# Shaping a nanobody against a Pseudomonas zinc-finger protein

The target is a transcription factor zinc-finger domain-containing protein from Pseudomonas.

Target sequence: MLMTLDCPRCQQGHIRPMRIISTQELIWVCEECEASWVSQNAISKNSFEDYGTVMESKGLKPLWSELEPQ

Starting nanobody, numbered sequentially along the chain: QVQLQESGGGLVQAGESLRLSCAASGGTFSTYRMGWFRQAPGKEREFVASITPFGSTNYAMDFVKGRFTISRDNSKNTLYLQMNSLKPEDTAVYYCAAQETIRSAGSPESYDYWGQGTQVTVSS

The two are predicted to dock like this:
């Protein structure tokens, strides 16, 4: 079964662990509001990064095709 | 650039069912979040349902969840919307949309590609 968490920021989306295919790094991303975290323990309403910004910092576009669910 | 074409709309009586299809061509269907939106006369386009490349679904408000089911068949490059127990207020043009980057599922502005729409009319 896929593990998902309710997003504490938007309260409407699900957060799931993803592997960034090109870097093999793990990222926790809300499918609705684009909030992301480096780990499950970091997930909070007040401490998140924008997924688009994180991917740009790695030289990547924030595409669905860049992610593989865990 | 993907091209989207909806089908399956028509005139039905309240309480009946319809299944909409959206055929995709010219792109990589399996990598997009797909969504259904609808627009009634004089109203703004509103979110109905979405499905991620990985099969996770979202539905607008409880009134559509339980009556409508979104699904996709990546081997056929086709998105579906099963609409049961139709009501006159479901009358609208239904649009298929595709999202390449991760953004809000429910905002029309977050979708990159759109079909031409298919009319659904539910008479009382």
């Amino acid at each position: 079964m896929l593990m998902t968490l309710d997003c504490p920021r938007c309260q409407q989306g699900h957060i799931r662990p993803m592997r960034i295919i090109s870097t093999q790094e793990l990222i926790w991303v809300c499918e609705e509001c684009e909030a992301s975290w480096v780990s499950q323990n970091a997930i909070s309403k007040n401490s998140f990064e924008d997924y688009g910004t994180v991917m740009e910092s790695k030289g990547l576009k924030p595409l669905w095709s860049e992610l593989e669910p865990q | 650039q993907v091209q989207l074409q909806e089908s399956g709309g028509g005139l039905v009586q309240a309480g009946e069912s319809l299944r909409l299809s959206c055929a995709a061509s010219g792109g990589t269907f399996s990598t997009y979040r797909m969504g259904w939106f609808r627009q009634a006369p004089g109203k703004e386009r509103e979110f109905v349902a979405s499905i991620t490349p990985f099969g996770s679904t979202n539905y607008a408000m409880d009134f559509v969840k339980g009556r409508f089911t979104i699904s996709r068949d990546n081997s056929k490059n086709t998105l579906y919307l099963q609409m049961n127990s139709l009501k006159p207020e479901d009358t609208a043009v239904y649009y298929c949309a595709a999202q390449e980057t991760i953004r809000s599922a429910g905002s029309p502005e977050s979708y990159d590609y759109w079909g031409q729409g298919t009319q659904v009319t539910v008479s009382s």

All structures and binding effects here are computed predictions, and none has been measured.

## Trial 1: p.Ile102Leu

The binder's Ile102, in CDR3, rests against target Tyr51 and Trp64 and forms a backbone hydrogen bond with Pro62. Does p.Ile102Leu give better predicted affinity than the starting design has?

Result: Yes, better predicted affinity. Leucine keeps those contacts and also reaches target Val29, Glu31 and Glu34. Branching farther from the backbone probably lets it fill this partly aromatic pocket more fully. The mutation is carried forward.

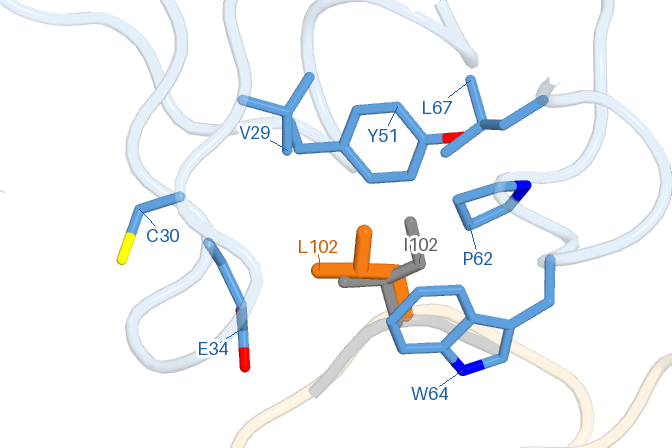
Close-up of p.Ile102Leu near Val29, Tyr51 and Trp64, with the old side chain gray, the new one orange and target residues blue. These views use one predicted model apiece and draw its polar contacts as dashes; a bond that most other predictions lack is treated as absent in the text.

## Trial 2: p.Phe54Leu + p.Ser104Asn

In CDR2, Phe54 lies against target Met18, Trp64, Leu67 and Pro69; in CDR3, Ser104 hydrogen-bonds through its backbone to target Glu34. With p.Phe54Leu + p.Ser104Asn, is the modelled binder better, worse or equivalent?

Result: A far worse binder in the model. Asn104 keeps the backbone bond, but Leu54 touches only target Arg16 and Pro69. Losing the ring from a hydrophobic patch is the likelier cause, though neither mutation is tested alone.

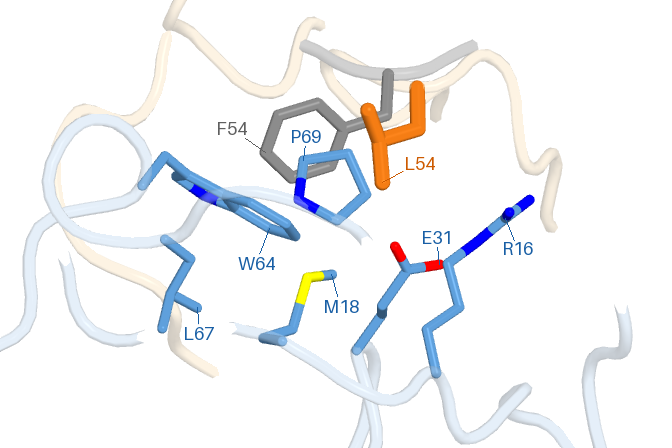
Close-up of p.Phe54Leu with target Arg16, Met18, Trp64, Leu67 and Pro69.

## Trial 3: p.Gly106Phe

Gly106 in CDR3 only grazes target Glu32. Weaker or stronger: what is predicted for the binder with p.Gly106Phe?

Result: Neither; predicted binding is about the same. The ring settles against target Gln12 and Glu32, while the binder's Asn58 loses its hydrogen bond to Glu32. Gain and loss may cancel.

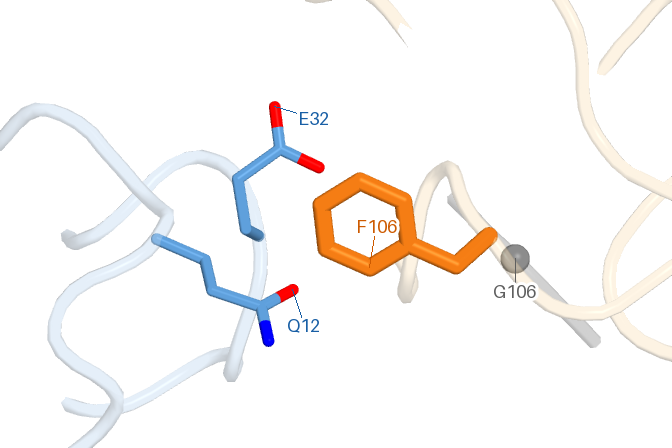
Close-up of p.Gly106Phe with target Gln12 and Glu32.

## Trial 4: p.Ser104Glu

Ser104 meets target Glu34 through a backbone hydrogen bond. What does p.Ser104Glu do to the computed strength of the complex?

Result: Nothing notable is predicted. The bond disappears, and the glutamate only brushes target Glu32 and Glu34. So little contact may explain why the like charge is tolerated.

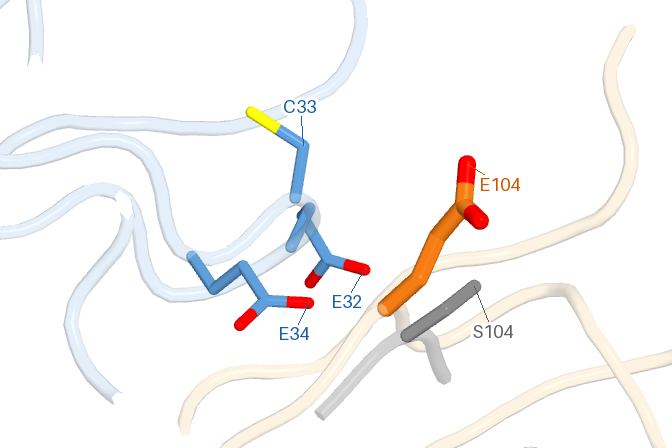
Close-up of p.Ser104Glu with target Glu32, Cys33 and Glu34.

## Trial 5: p.Leu102Asp

Leu102 nestles among target Val29, Glu31, Glu34, Tyr51 and Trp64. How would p.Leu102Asp change the modelled interaction?

Result: It is predicted to weaken it greatly. No reliable bound arrangement emerges, so new contacts cannot be described. A carboxylate is probably costly to bury among hydrophobic groups, especially beside glutamates.

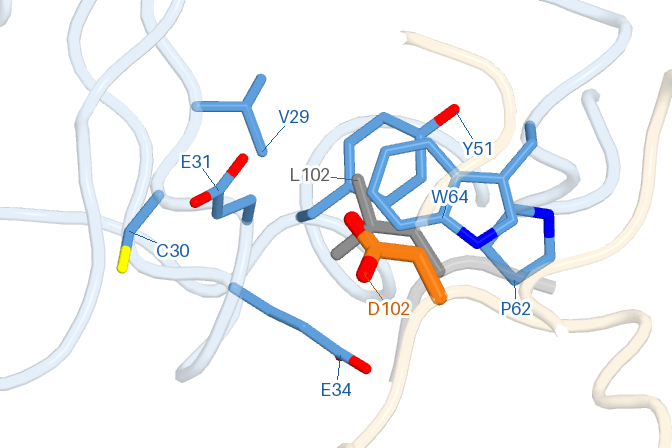
Close-up of p.Leu102Asp with target Val29, Glu31, Glu34, Tyr51 and Trp64.

## Trial 6: p.Thr31Gly

Thr31 in CDR1 leans on target Ser65. Is p.Thr31Gly a predicted upgrade?

Result: No, more of a sidegrade in the model. Glycine just skims target Trp64 and Ser65, suggesting that the threonine's contact contributes little.

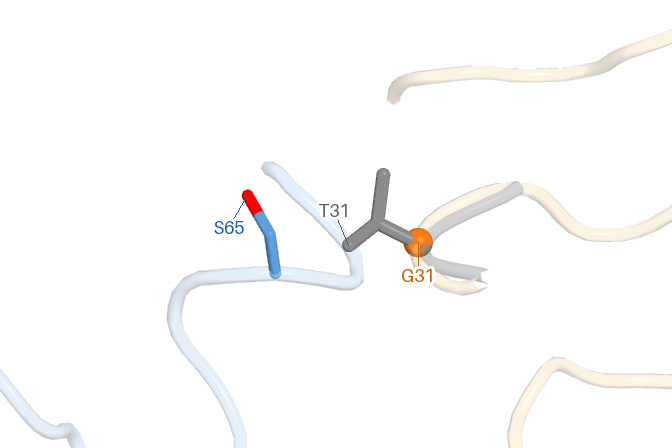
Close-up of p.Thr31Gly with target Ser65.

## Trial 7: p.Thr101Ser

Thr101 in CDR3 touches target Pro62 and Leu63, and its backbone hydrogen-bonds to Trp64. Does p.Thr101Ser give better predicted affinity than the best design so far?

Result: No, about equal predicted affinity. Serine gives up Leu63 but keeps the rest, so threonine's methyl group seems dispensable.

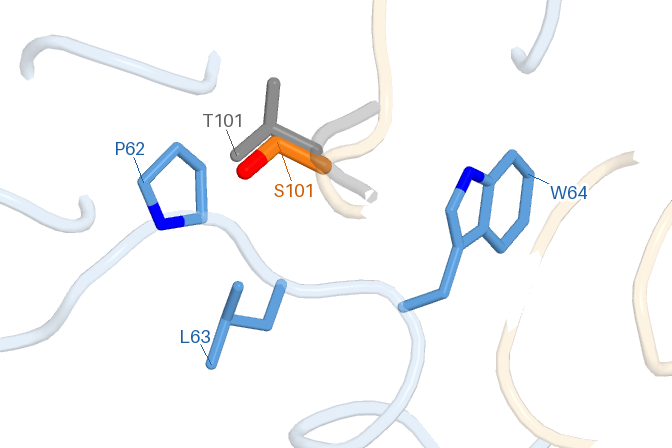
Close-up of p.Thr101Ser with target Pro62, Leu63 and Trp64.

## Trial 8: p.Glu100Gly + p.Leu102Tyr

Glu100 in CDR3 pairs backbone to backbone with target Trp64, while Leu102 occupies the pocket by target Val29 and Tyr51. Evaluate p.Glu100Gly + p.Leu102Tyr: better, worse or equivalent in the model?

Result: A much worse predicted binder. Gly100 retains the backbone bond, and Tyr102 adds packing on target Cys30 and Leu67, plus hydrogen bonds to the Cys30 and Glu31 backbone. These richer contacts do not explain the drop. Tyrosine may crowd the pocket, or glycine may loosen the loop.

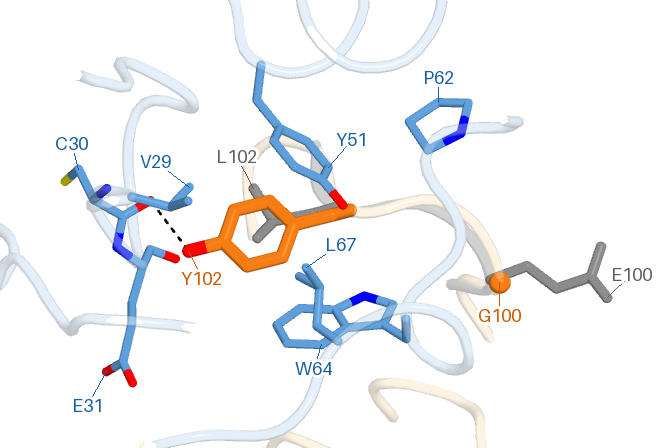
Close-up of p.Glu100Gly + p.Leu102Tyr with target Cys30, Glu31, Tyr51 and Trp64.

## Trial 9: p.Ala105Ser + p.Gly106Phe

Ala105 and Gly106, neighbors in CDR3, hardly reach target Glu32. Is the binder with p.Ala105Ser + p.Gly106Phe expected to be weaker or stronger?

Result: Stronger, by prediction. Ser105 hydrogen-bonds to Glu32 through both backbone and hydroxyl, and Phe106 lies against target Gln12 and Glu32. The binder's Arg33 and Ser104 also engage Glu32, and its Asn58 bonds to the Gln12 backbone. Phe106 alone made little difference, so the serine probably matters, by itself or together with the ring. Both mutations are kept.

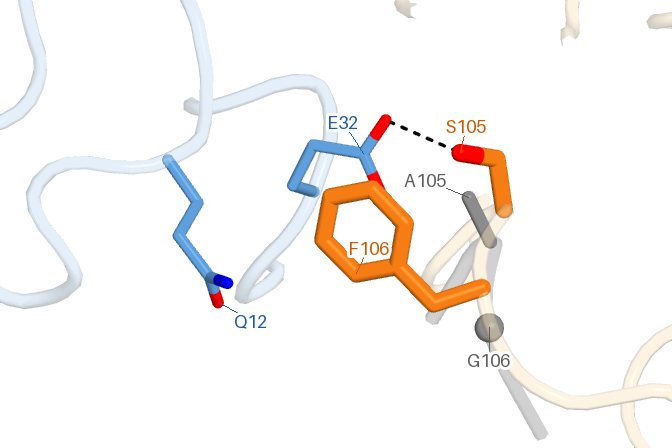
Close-up of p.Ala105Ser + p.Gly106Phe with target Gln12 and Glu32.

## Trial 10: p.Asn58Thr + p.Arg103Lys

Asn58 in CDR2 hydrogen-bonds to target Glu32 and the Gln12 backbone; Arg103 in CDR3 rests on target Glu34. What does p.Asn58Thr + p.Arg103Lys do to the modelled strength of the complex?

Result: Little changes in the prediction. Thr58 keeps only the Glu32 bond, Lys103 still meets Glu34, and the binder's Ser56 gains a bond to target Arg16. Preserving a hydrogen-bond donor and a positive charge near these glutamates may be enough.

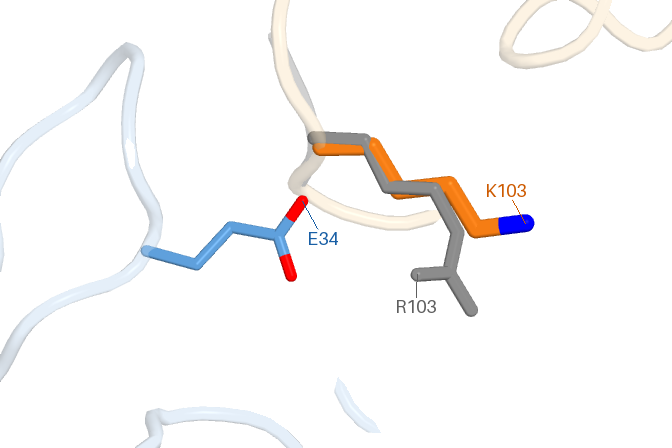
Close-up of p.Arg103Lys with target Glu34.

## Trial 11: p.Arg33Lys

Arg33 in CDR1 forms a salt bridge with target Glu32, hydrogen-bonds to the Glu31 backbone and lies against Trp64. How would p.Arg33Lys change the predicted interaction?

Result: It would strengthen it, according to the model. Lysine preserves all of this. In CDR2, Thr52 now packs against and hydrogen-bonds to target Glu31, and the Phe54 backbone bonds to target Arg16. The slimmer cation may let that loop settle closer. Lys33 joins the best design so far.

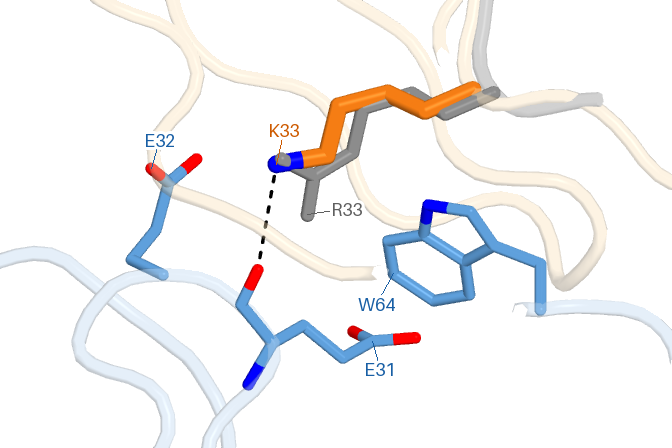
Close-up of p.Arg33Lys with target Glu31, Glu32 and Trp64.

## Trial 12: p.Lys33Val

Lys33 now links target Glu31, Glu32 and Trp64. Is p.Lys33Val an upgrade in the model?

Result: No, a large predicted downgrade. Valine keeps only the Trp64 contact, and the binder's Thr52, Phe54 and Asn58 lose hydrogen bonds too. A short, neutral side chain apparently cannot anchor this acidic loop.

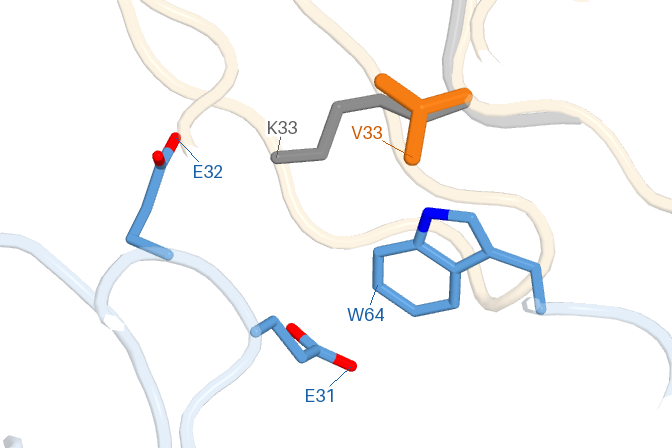
Close-up of p.Lys33Val with target Glu31, Glu32 and Trp64.

## Trial 13: p.Thr101Leu + p.Phe106Thr

Thr101 touches target Pro62, and Phe106 covers target Gln12 and Glu32. Does p.Thr101Leu + p.Phe106Thr give better computed affinity than the best design so far?

Result: No, poorer computed affinity. Leu101 adds target Leu63, but Thr106 loses Gln12 and scarcely reaches Glu32. The binder's Asn58 also lets go of Gln12, and its Leu102 of Glu31. The ring may support the surrounding contacts, although either mutation could be responsible.

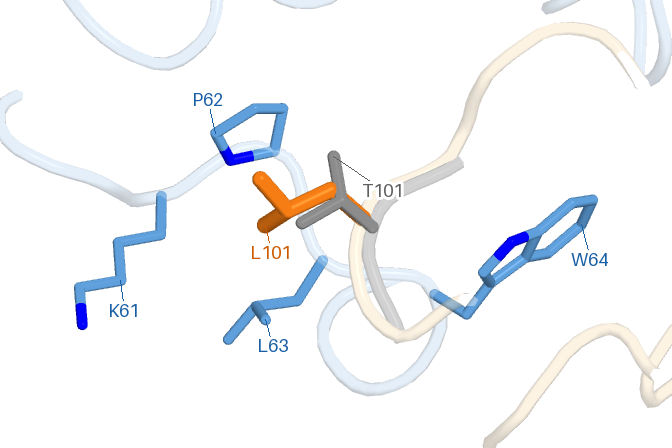
Close-up of p.Thr101Leu with target Pro62, Leu63 and Trp64.

## Trial 14: p.Phe29Ile

Phe29 in CDR1 makes no lasting contact with the target. With p.Phe29Ile, is the predicted binder better, worse or equivalent?

Result: Equivalent in the model. Isoleucine also stays clear of the target, which likely explains why this hydrophobic exchange matters so little.

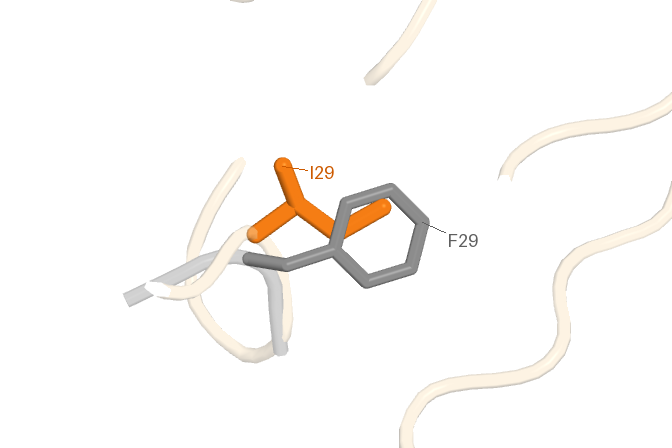
Close-up of p.Phe29Ile, with no target residue near enough to draw.

## Trial 15: p.Asn58Trp

Asn58 offers its amide to target Glu32 and the Gln12 backbone. Weaker or stronger in the prediction: the binder with p.Asn58Trp?

Result: Weaker predicted binding. Tryptophan presses against target Gln12, Gly13 and Glu32 without the hydrogen bonds, and the binder's Leu102 loses target Val29. Since threonine was tolerated in trial 10, this site seems to prefer a small polar group.

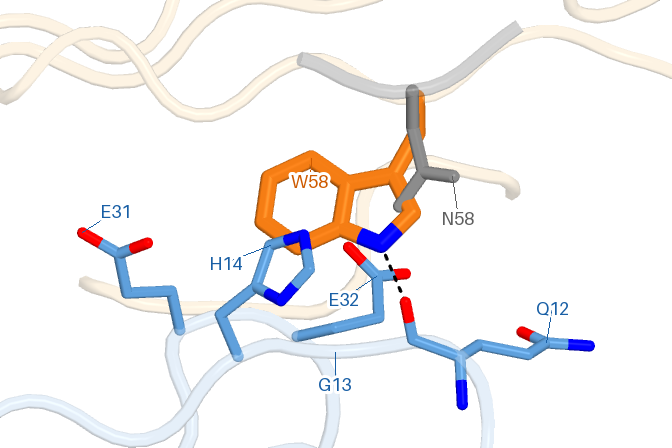
Close-up of p.Asn58Trp with target Gln12, Gly13 and Glu32.

## Trial 16: p.Leu102Ile + p.Arg103Tyr

Leu102 reaches from target Tyr51 and Trp64 to Val29, Glu31 and Glu34, and Arg103 lies along Glu34. What does p.Leu102Ile + p.Arg103Tyr do to the computed strength of the complex?

Result: It weakens the modelled complex. Ile102 trades Val29 and the glutamates for target Leu63 and Leu67, while Tyr103 makes only glancing contact. Trial 1 suggests that isoleucine bears some of the cost; losing the positive charge may add to it.

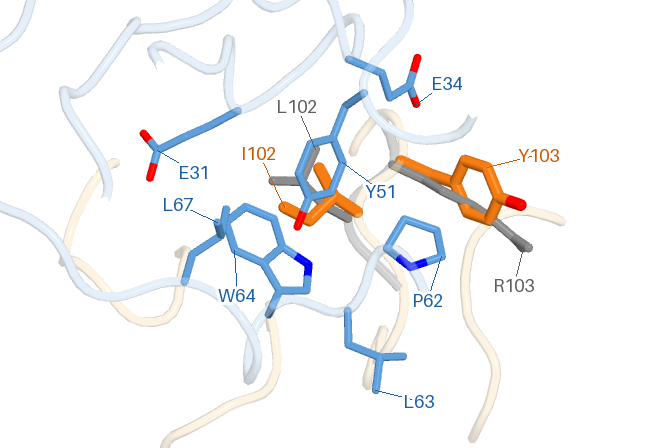
Close-up of p.Leu102Ile + p.Arg103Tyr with target Glu34, Tyr51, Leu63 and Trp64.

## What does this target want from a binder?

The best design overall comes from trial 11. It carries p.Arg33Lys + p.Ile102Leu + p.Ala105Ser + p.Gly106Phe and is predicted to bind far better than the starting nanobody.

Final sequence: QVQLQESGGGLVQAGESLRLSCAASGGTFSTYKMGWFRQAPGKEREFVASITPFGSTNYAMDFVKGRFTISRDNSKNTLYLQMNSLKPEDTAVYYCAAQETLRSSFSPESYDYWGQGTQVTVSS

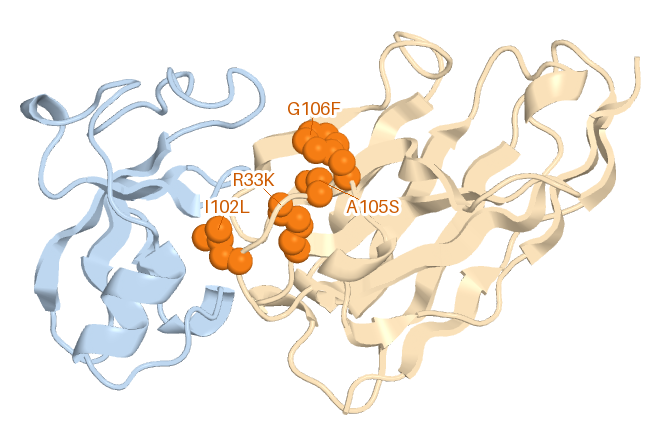
The whole final complex, with the target pale blue, the binder pale orange and the side chains that differ from the start as orange spheres.

The predictions favor hydrophobic packing around target Trp64: leucine at binder position 102 and, probably, an aromatic ring at 54. The binder's Gln99 and Glu100 backbone hydrogen-bond to Trp64, while the Leu102 backbone holds target Pro62.

At the target's acidic Glu31–Glu32 loop, they favor a long cation at binder position 33, lysine over arginine, supported by small polar residues at 52, 56 and 58. Ser105 and Phe106 are favored as a pair. Positions 29, 31, 101 and 104 each tolerate the single substitution tried.

The predictions argue against a negative charge at 102, a short neutral residue at 33 and a bulky ring at 58. Leu54 and Tyr102 are also suspect, though each is tried only alongside another mutation.